Refining a nanobody against the RRM domain of yeast NAM8

The target is the RNA recognition motif (RRM) domain of the protein NAM8 from Saccharomyces cerevisiae.

Target sequence: NQLYMGDLDPTWDKNTVRQIWASLGEANINVRMMWNNTLNNGSRSSMGPKNNQGYCFVDFPSSTHAANALLKNGMLIPNFPNKKLKLNWATS

Starting nanobody: EVQLVESGGGLVQPGRSLTLSCAASGFISRFSLVGWYRQAPGKQRELVAAIVGSDNIYADSVKGRFTISRDNAKNSIYLQMNSLRPEDTALYYCAAYSSSAARFYWGQGTQVTVSS

Predicted starting complex, target first:
Amino acid sequence: NQLYMGDLDPTWDKNTVRQIWASLGEANINVRMMWNNTLNNGSRSSMGPKNNQGYCFVDFPSSTHAANALLKNGMLIPNFPNKKLKLNWATS
Amino acid sequence: EVQLVESGGGLVQPGRSLTLSCAASGFISRFSLVGWYRQAPGKQRELVAAIVGSDNIYADSVKGRFTISRDNAKNSIYLQMNSLRPEDTALYYCAAYSSSAARFYWGQGTQVTVSS
Repeated sequence: NQLYMGDLDPTWDKNTVRQIWASLGEANINVRMMWNNTLNNGSRSSMGPKNNQGYCFVDFPSSTHAANALLKNGMLIPNFPNKKLKLNWATS
Repeated sequence: EVQLVESGGGLVQPGRSLTLSCAASGFISRFSLVGWYRQAPGKQRELVAAIVGSDNIYADSVKGRFTISRDNAKNSIYLQMNSLRPEDTALYYCAAYSSSAARFYWGQGTQVTVSS
């Protein structure tokens, strides 16, 4: 019941993705953002701004919800007129 | 590319059964989802039943009445529809989702009409 969501704006965070899905009728999801920061093995964290890797994973309430969400692949994202949803199953 | 061809639709009375078949032009085992979606007039296309990996999934409205199956040797997917209701009236599409191409492949649809 997990989808890959790609082609994200690098500045988007979990709340942005959640709001996108809510506008598409899917309010009960969990989002796992993939971040670019903190590649060193040190105890000190990076102080730079956080950018995502261009993708995230979205957990839907059921596999049925995920299968219906796949129908939206390629759809224009509301309020982001130059962005289309890029979706795939999260399984390898 | 894969081509999907549906058959088995028709006009039936409520409470009756139909079996839909979908023949694929290639190996269906390579798709991450194979199954059936439907679209009633004025409504959005919705999942009916699908095989995802080793799991069969069903829309809540059809659980207990519809059964999906596949025959990998024949590259075919089947939908047994029992206890049909007027609200099951729709154009039924065979579907396959390719994770490598990140897209759906669709048949042309087969009409199921349930009416007294």

However plausible they look, all the structures and binding effects here are computed, not measured. Residues are numbered sequentially along each chain rather than by an antibody scheme.

The nanobody sits against a helical stretch of the target and a neighboring strand. Its Ser32 and Leu33 (CDR1) and Val52 (CDR2) gather around target Trp89, while its Tyr97 and Phe104 (CDR3) and Tyr37 and Trp106 (framework) together cover target Leu70 and Leu71. Binder Leu47, Ile57 and Tyr58 line the helix from target Ser63 to Asn68, and binder Ser99 and Ala102 hydrogen-bond to target Asn88 and Asn73, respectively. Every mutation is in the nanobody, and each variant is built on the best design so far, called the template.

1. V52I adds a methyl group to a valine that rests against target Trp89. For this variant, the predicted affinity holds steady. Ile52 meets the same ring, while binder Ser32 loses its contact there and binder Tyr97 gains a hydrogen bond to target Asn88. These shifts may cancel out, and the starting design remains the template.

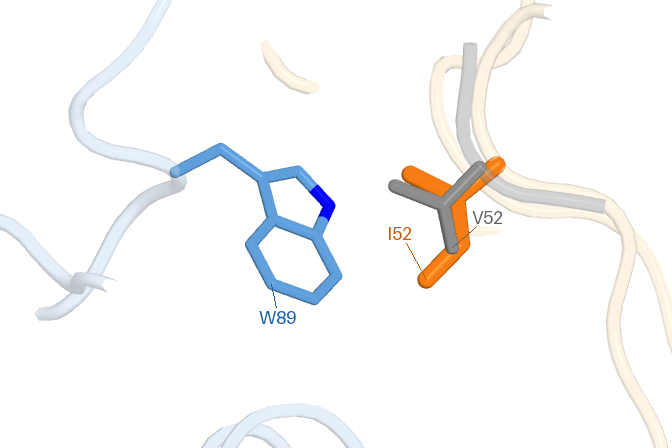
V52I is shown beside target Trp89, with the old side chain gray, the new one orange and the target residue blue. Throughout, dashed lines are the polar contacts of just the one model drawn; the text counts only contacts that most of the models share.

2. S32F replaces a small polar side chain on target Trp89 with an aromatic one. Engineered into the template, the mutation is predicted to tighten binding. Phe32 also lies on Trp89, and probably covers more of the indole than serine can. Elsewhere, binder Leu33 eases off Trp89, Tyr97 switches its hydrogen bond from the backbone of target Leu87 to Asn88, and binder Ser99 loses one bond to Asn88. S32F is carried forward.

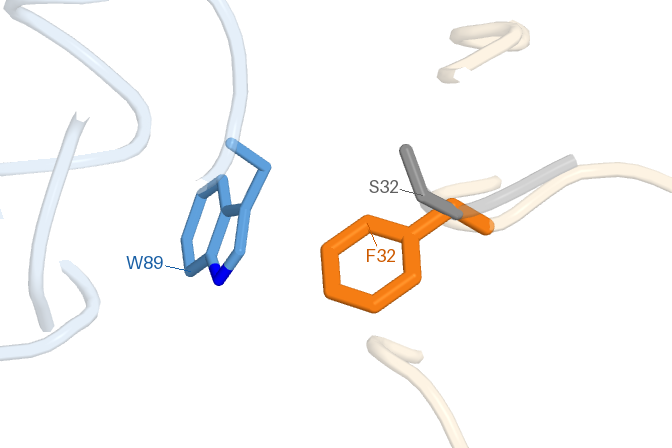
S32F is shown with target Trp89.

3. Y97F removes the hydroxyl from a tyrosine that touches target Leu70 and hydrogen-bonds to Asn88. Here is the call for Y97F: modelled binding is flat. Phe97 packs against both residues, while binder Phe32 reaches target Thr91 and binder Leu33 returns to target Trp89. The extra packing may offset the lost hydrogen bond. The template stays as it is.

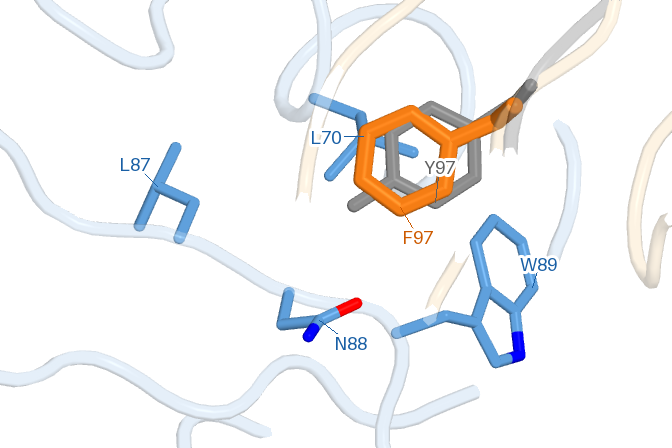
Y97F is shown among target Leu70, Leu87, Asn88 and Trp89.

4. L33I, A59L and F104L come together. Leu33 grazes target Ala67 and Trp89, Ala59 grazes target Thr64, and Phe104 lies across target Leu70 and Leu71. Binding-wise, the variant is predicted to be severely impaired. It has no reliable bound structure, so contacts cannot show which mutation is responsible, and none is kept.

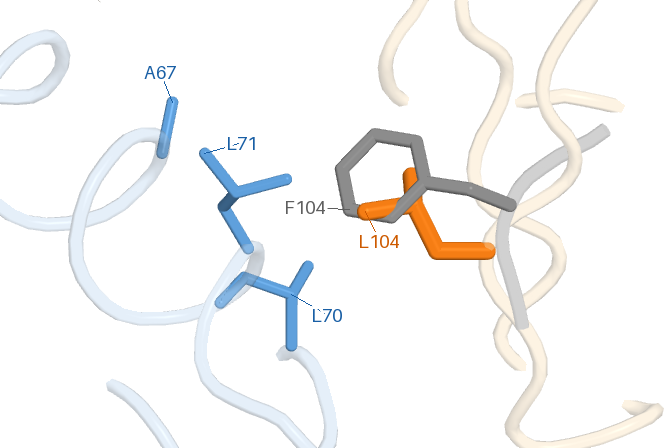
F104L is shown with target Ala67, Leu70 and Leu71.

5. S99T and A102Q alter two CDR3 residues whose backbones hydrogen-bond to target Asn88 and Asn73, respectively; Ala102 also leans on target Asn88. For this variant, the computed affinity is about level. All three contacts persist, and binder Phe32 picks up target Thr91. Bonds made by the backbone can survive a change of side chain, which may explain the tolerance. The template is unchanged.

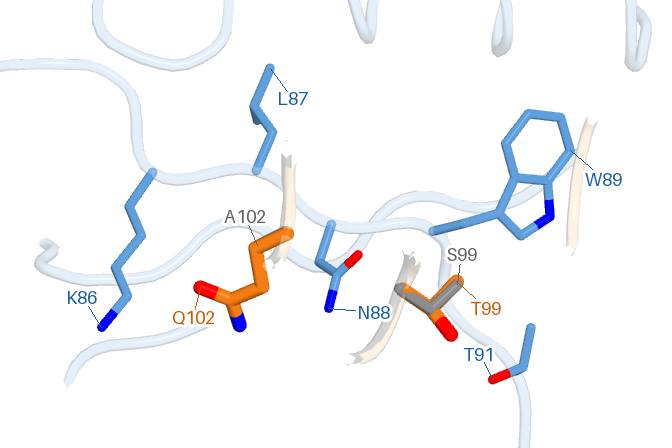
S99T and A102Q are shown near target Leu87, Asn88, Trp89 and Thr91.

6. F32R, L33P and F104W change the ring on target Trp89, the lightly touching leucine next to it, and the ring on target Leu70 and Leu71. Engineered into the template, they are expected to loosen binding greatly, and they are dropped. No dependable pose emerges. Proline might distort CDR1 and tryptophan might crowd the target leucines, but the effects cannot be separated.

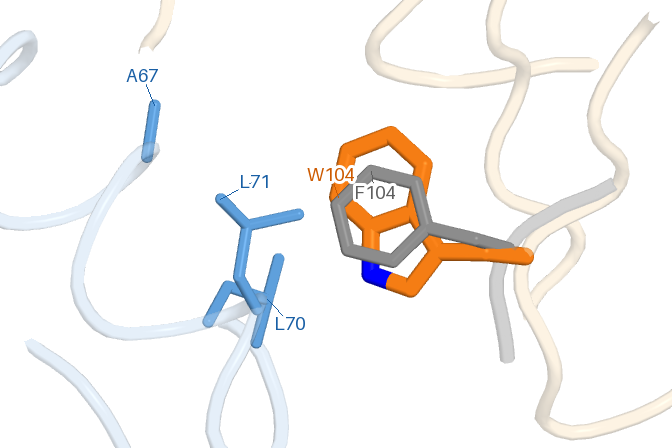
F104W is shown by target Ala67, Leu70 and Leu71, with the variant laid onto the template's pose.

7. Y58W, Y97I and F104R replace three aromatic residues. Tyr58 bonds through its backbone to target Thr64, Tyr97 contacts target Leu70 and Asn88, and Phe104 covers target Leu70 and Leu71. Here is the call: predicted binding is sharply down, and the template stands. The nanobody cannot be placed with confidence. One plausible cause is that the nonpolar leucine patch loses two rings and is offered a charge instead.

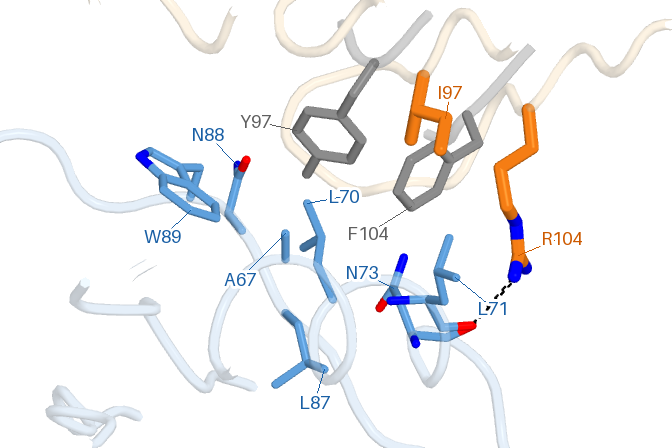
Y97I and F104R are shown with target residues including Leu70, Leu71, Asn88 and Trp89.

8. S99N puts an amide on a residue whose backbone bonds to target Asn88. Binding-wise, the variant is essentially unchanged in the prediction. Asn99 keeps that bond and adds one to the backbone of target Trp89. A new hydrogen bond often does little more than replace one to water, which may be the case here. The mutation is not adopted.

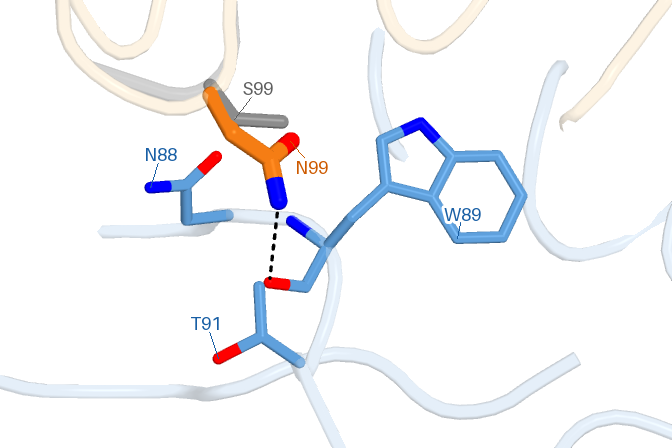
S99N is shown beside target Asn88, Trp89 and Thr91.

9. F32L, Y58N and Y97A shrink the residues that meet target Trp89, Thr64, and the Leu70 and Asn88 pair, respectively. For this variant, the predicted affinity declines steeply. There is no trustworthy pose to inspect, though cutting position 97 back to alanine could leave a cavity in the middle of the interface. All three mutations are discarded.

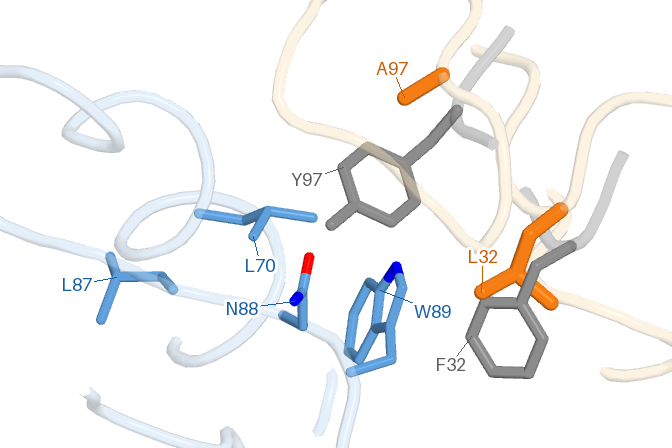
F32L and Y97A are shown with target Leu70, Leu87, Asn88 and Trp89.

10. F32R, Y97F and S100R are combined. Phe32 rests on target Trp89, Tyr97 contacts target Leu70 and Asn88, and Ser100 has no lasting contact. Engineered into the template, the mutations tighten modelled binding. Arg32 lies on target Trp89 and hydrogen-bonds to the backbone of Thr91. Phe97 spans target Leu70, Asn88 and Trp89, binder Ser99 regains its second bond to Asn88, and Arg100 finds no steady partner. Arginine against an indole suggests a cation–π interaction, but no single mutation can take the credit, and Y97F alone is neutral in variant 3. All three enter the template.

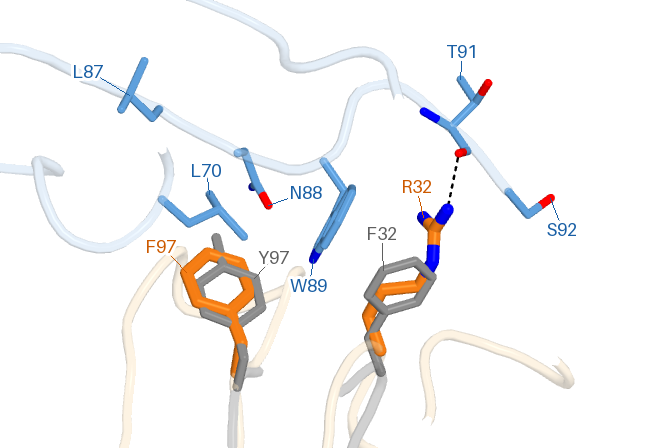
F32R and Y97F are shown with target residues including Leu70, Asn88, Trp89 and Thr91.

11. V52I and F104L change the valine on target Trp89 and the ring on target Leu70 and Leu71. Here is the call: computed binding is down. Both new side chains keep the same partners. Since V52I alone is neutral in the starting design, suspicion falls on Leu104, which probably covers the target leucines less fully than a ring does. Neither mutation is kept.

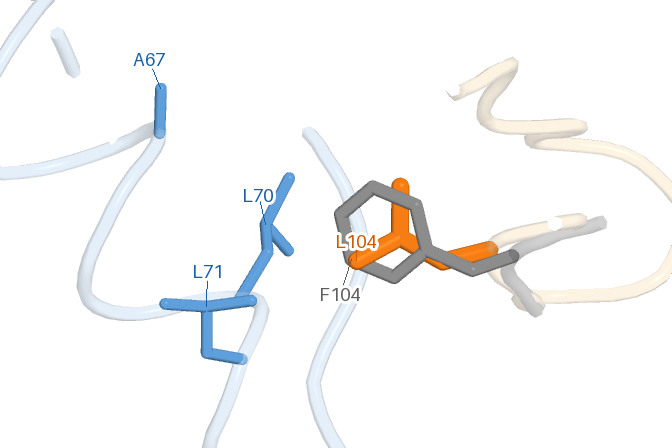
F104L is shown alongside target Ala67, Leu70 and Leu71.

12. L33V, A59L and S99Y alter the leucine that brushes target Ala67 and Trp89, the alanine that brushes Thr64, and the serine bonded to Asn88. Binding-wise, the variant is expected to be heavily impaired, and it is set aside. Its placement is too uncertain for contacts to explain the loss. Tyrosine may be too bulky at position 99, though this variant also shares A59L and a β-branched residue 33 with variant 4.

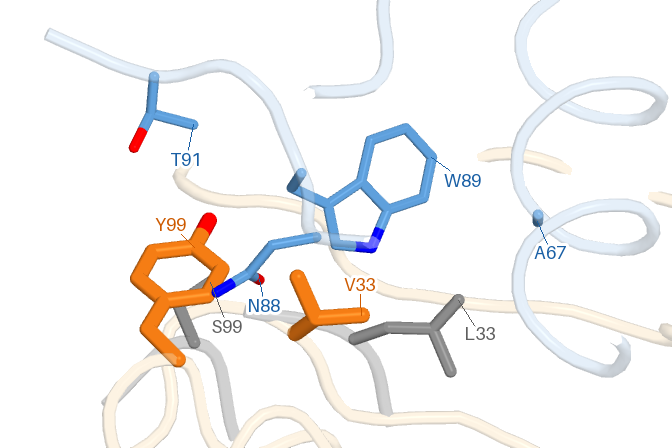
L33V and S99Y are shown with target Ala67, Asn88, Trp89 and Thr91.

13. V52F, Y58Q and A59L all fall in CDR2, where Val52 touches target Trp89, the Tyr58 backbone bonds to target Thr64, and Ala59 just reaches that threonine. For this variant, the modelled affinity declines. Phe52 still meets the tryptophan and Gln58 keeps the backbone bond, while Leu59 has no stable contact. Such small contact changes hardly explain the result, although a rigid ring may fit poorly at position 52. The template is retained.

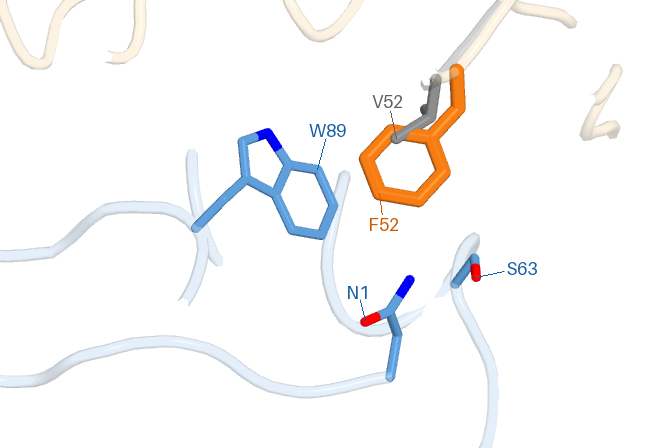
V52F is shown with target Asn1, Ser63 and Trp89.

14. A59N and F97K change the alanine at the edge of target Thr64 and the ring spanning target Leu70, Asn88 and Trp89. Engineered into the template, the pair is predicted to weaken binding substantially, and is rejected. Asn59 touches as lightly as alanine. Lys97 keeps target Leu70 and hydrogen-bonds to Asn88 but loses Trp89, and binder Ser99 gives up one bond to Asn88. The likelier cause is lysine, which brings a charge into a largely nonpolar site.

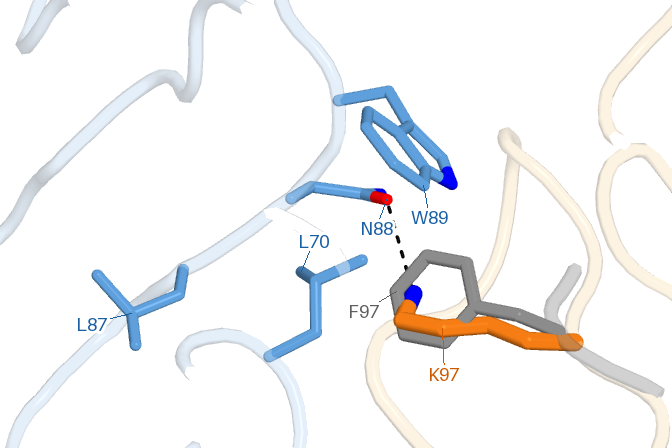
F97K is shown among target Leu70, Leu87, Asn88 and Trp89.

15. L33M and V52L alter the leucine that skims target Ala67 and Trp89 and the valine that rests on Trp89. Binding-wise, the variant is predicted to be improved. Met33 and Leu52 both pack against the tryptophan. Flexible, unbranched methionine may reach the indole more easily, and leucine may fill the adjoining space better, though neither is tested alone. Both join the template.

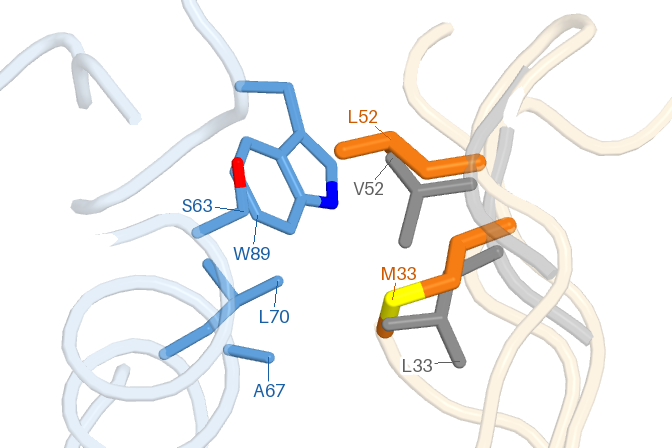
L33M and V52L are shown with target Ser63, Ala67, Leu70 and Trp89.

16. R32M, R103H and F104M are made together. In this template Arg32 lies on target Trp89, Arg103 grazes target Asn73, and Phe104 covers target Leu70 and Leu71. For this variant, the expected affinity falls. Met32 keeps the tryptophan contact, His103 has no steady partner, and Met104 holds only Leu70. Losing the contact with target Leu71 may be costly, as may removing the arginine charges. The mutations are left behind.

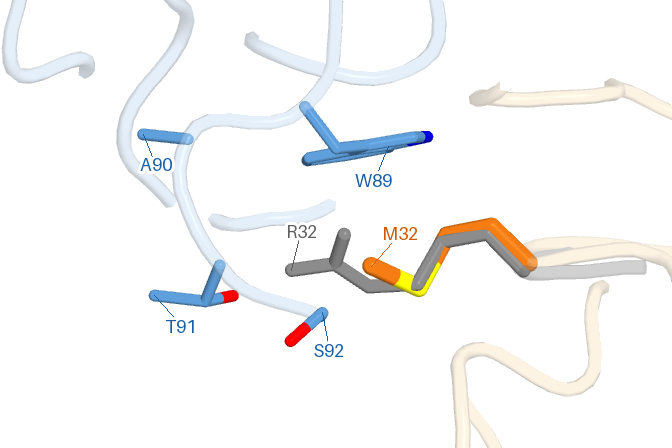
R32M is shown beside target Trp89, Ala90, Thr91 and Ser92.

17. F104Y adds a hydroxyl to the ring on target Leu70 and Leu71. Here is the call for F104Y: predicted binding is down. Tyr104 keeps both leucines and hydrogen-bonds to the backbone of target Ala67, and binder Arg32 gains a bond to target Thr91, so the contacts alone do not account for the loss. Stripping water from the hydroxyl may cost more than the bonds repay. Phe104 stays.

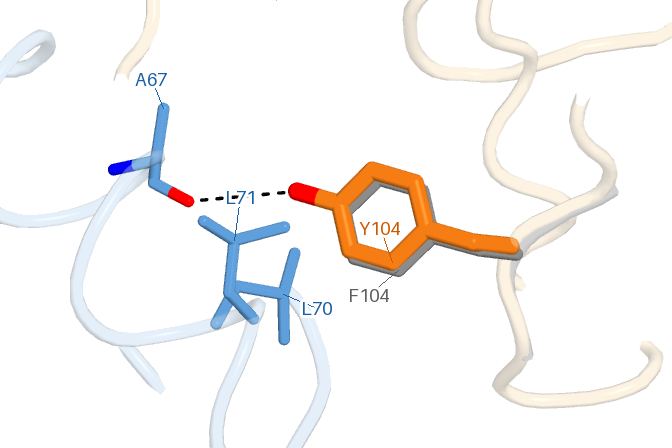
F104Y is shown with target Ala67, Leu70 and Leu71.

The best design overall is variant 15, which carries S32R, L33M, V52L, Y97F and S100R relative to the start. It is predicted to bind far better than the starting nanobody, and its interface is modelled with confidence.

Final sequence: EVQLVESGGGLVQPGRSLTLSCAASGFISRFRMVGWYRQAPGKQRELVAAILGSDNIYADSVKGRFTISRDNAKNSIYLQMNSLRPEDTALYYCAAFSSRAARFYWGQGTQVTVSS

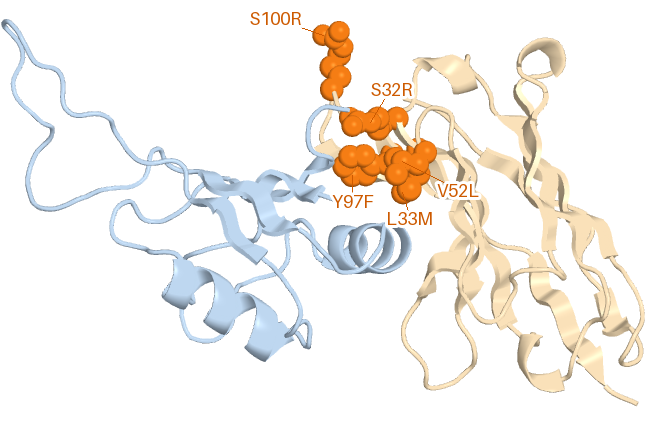
The final complex is shown with the target pale blue, the binder pale orange and the side chains that differ from the start as orange spheres.

The predictions favor a binder that covers two nonpolar features of this target. Around target Trp89, they favor a large side chain at binder position 32 (phenylalanine, or arginine in company with Phe97 and Arg100), along with Met33 and Leu52. Over target Leu70 and Leu71, they favor phenylalanine at binder position 104: every variant that replaces it fares worse, although only tyrosine is tested alone. Between the two features, binder position 97 is best served by an aromatic ring.

Binder Tyr37, Leu47, Ile57 and Trp106 complete the interface but are never varied. Binder positions 58, 99 and 102 supply backbone hydrogen bonds, and the latter two accept modest polar substitutions without predicted gain. The predictions argue against charged or small residues at 97, and against adding a polar group merely to gain a hydrogen bond. More tentatively, since these appear only in combinations, they also disfavor proline or β-branched residues at 33 and larger residues at 59.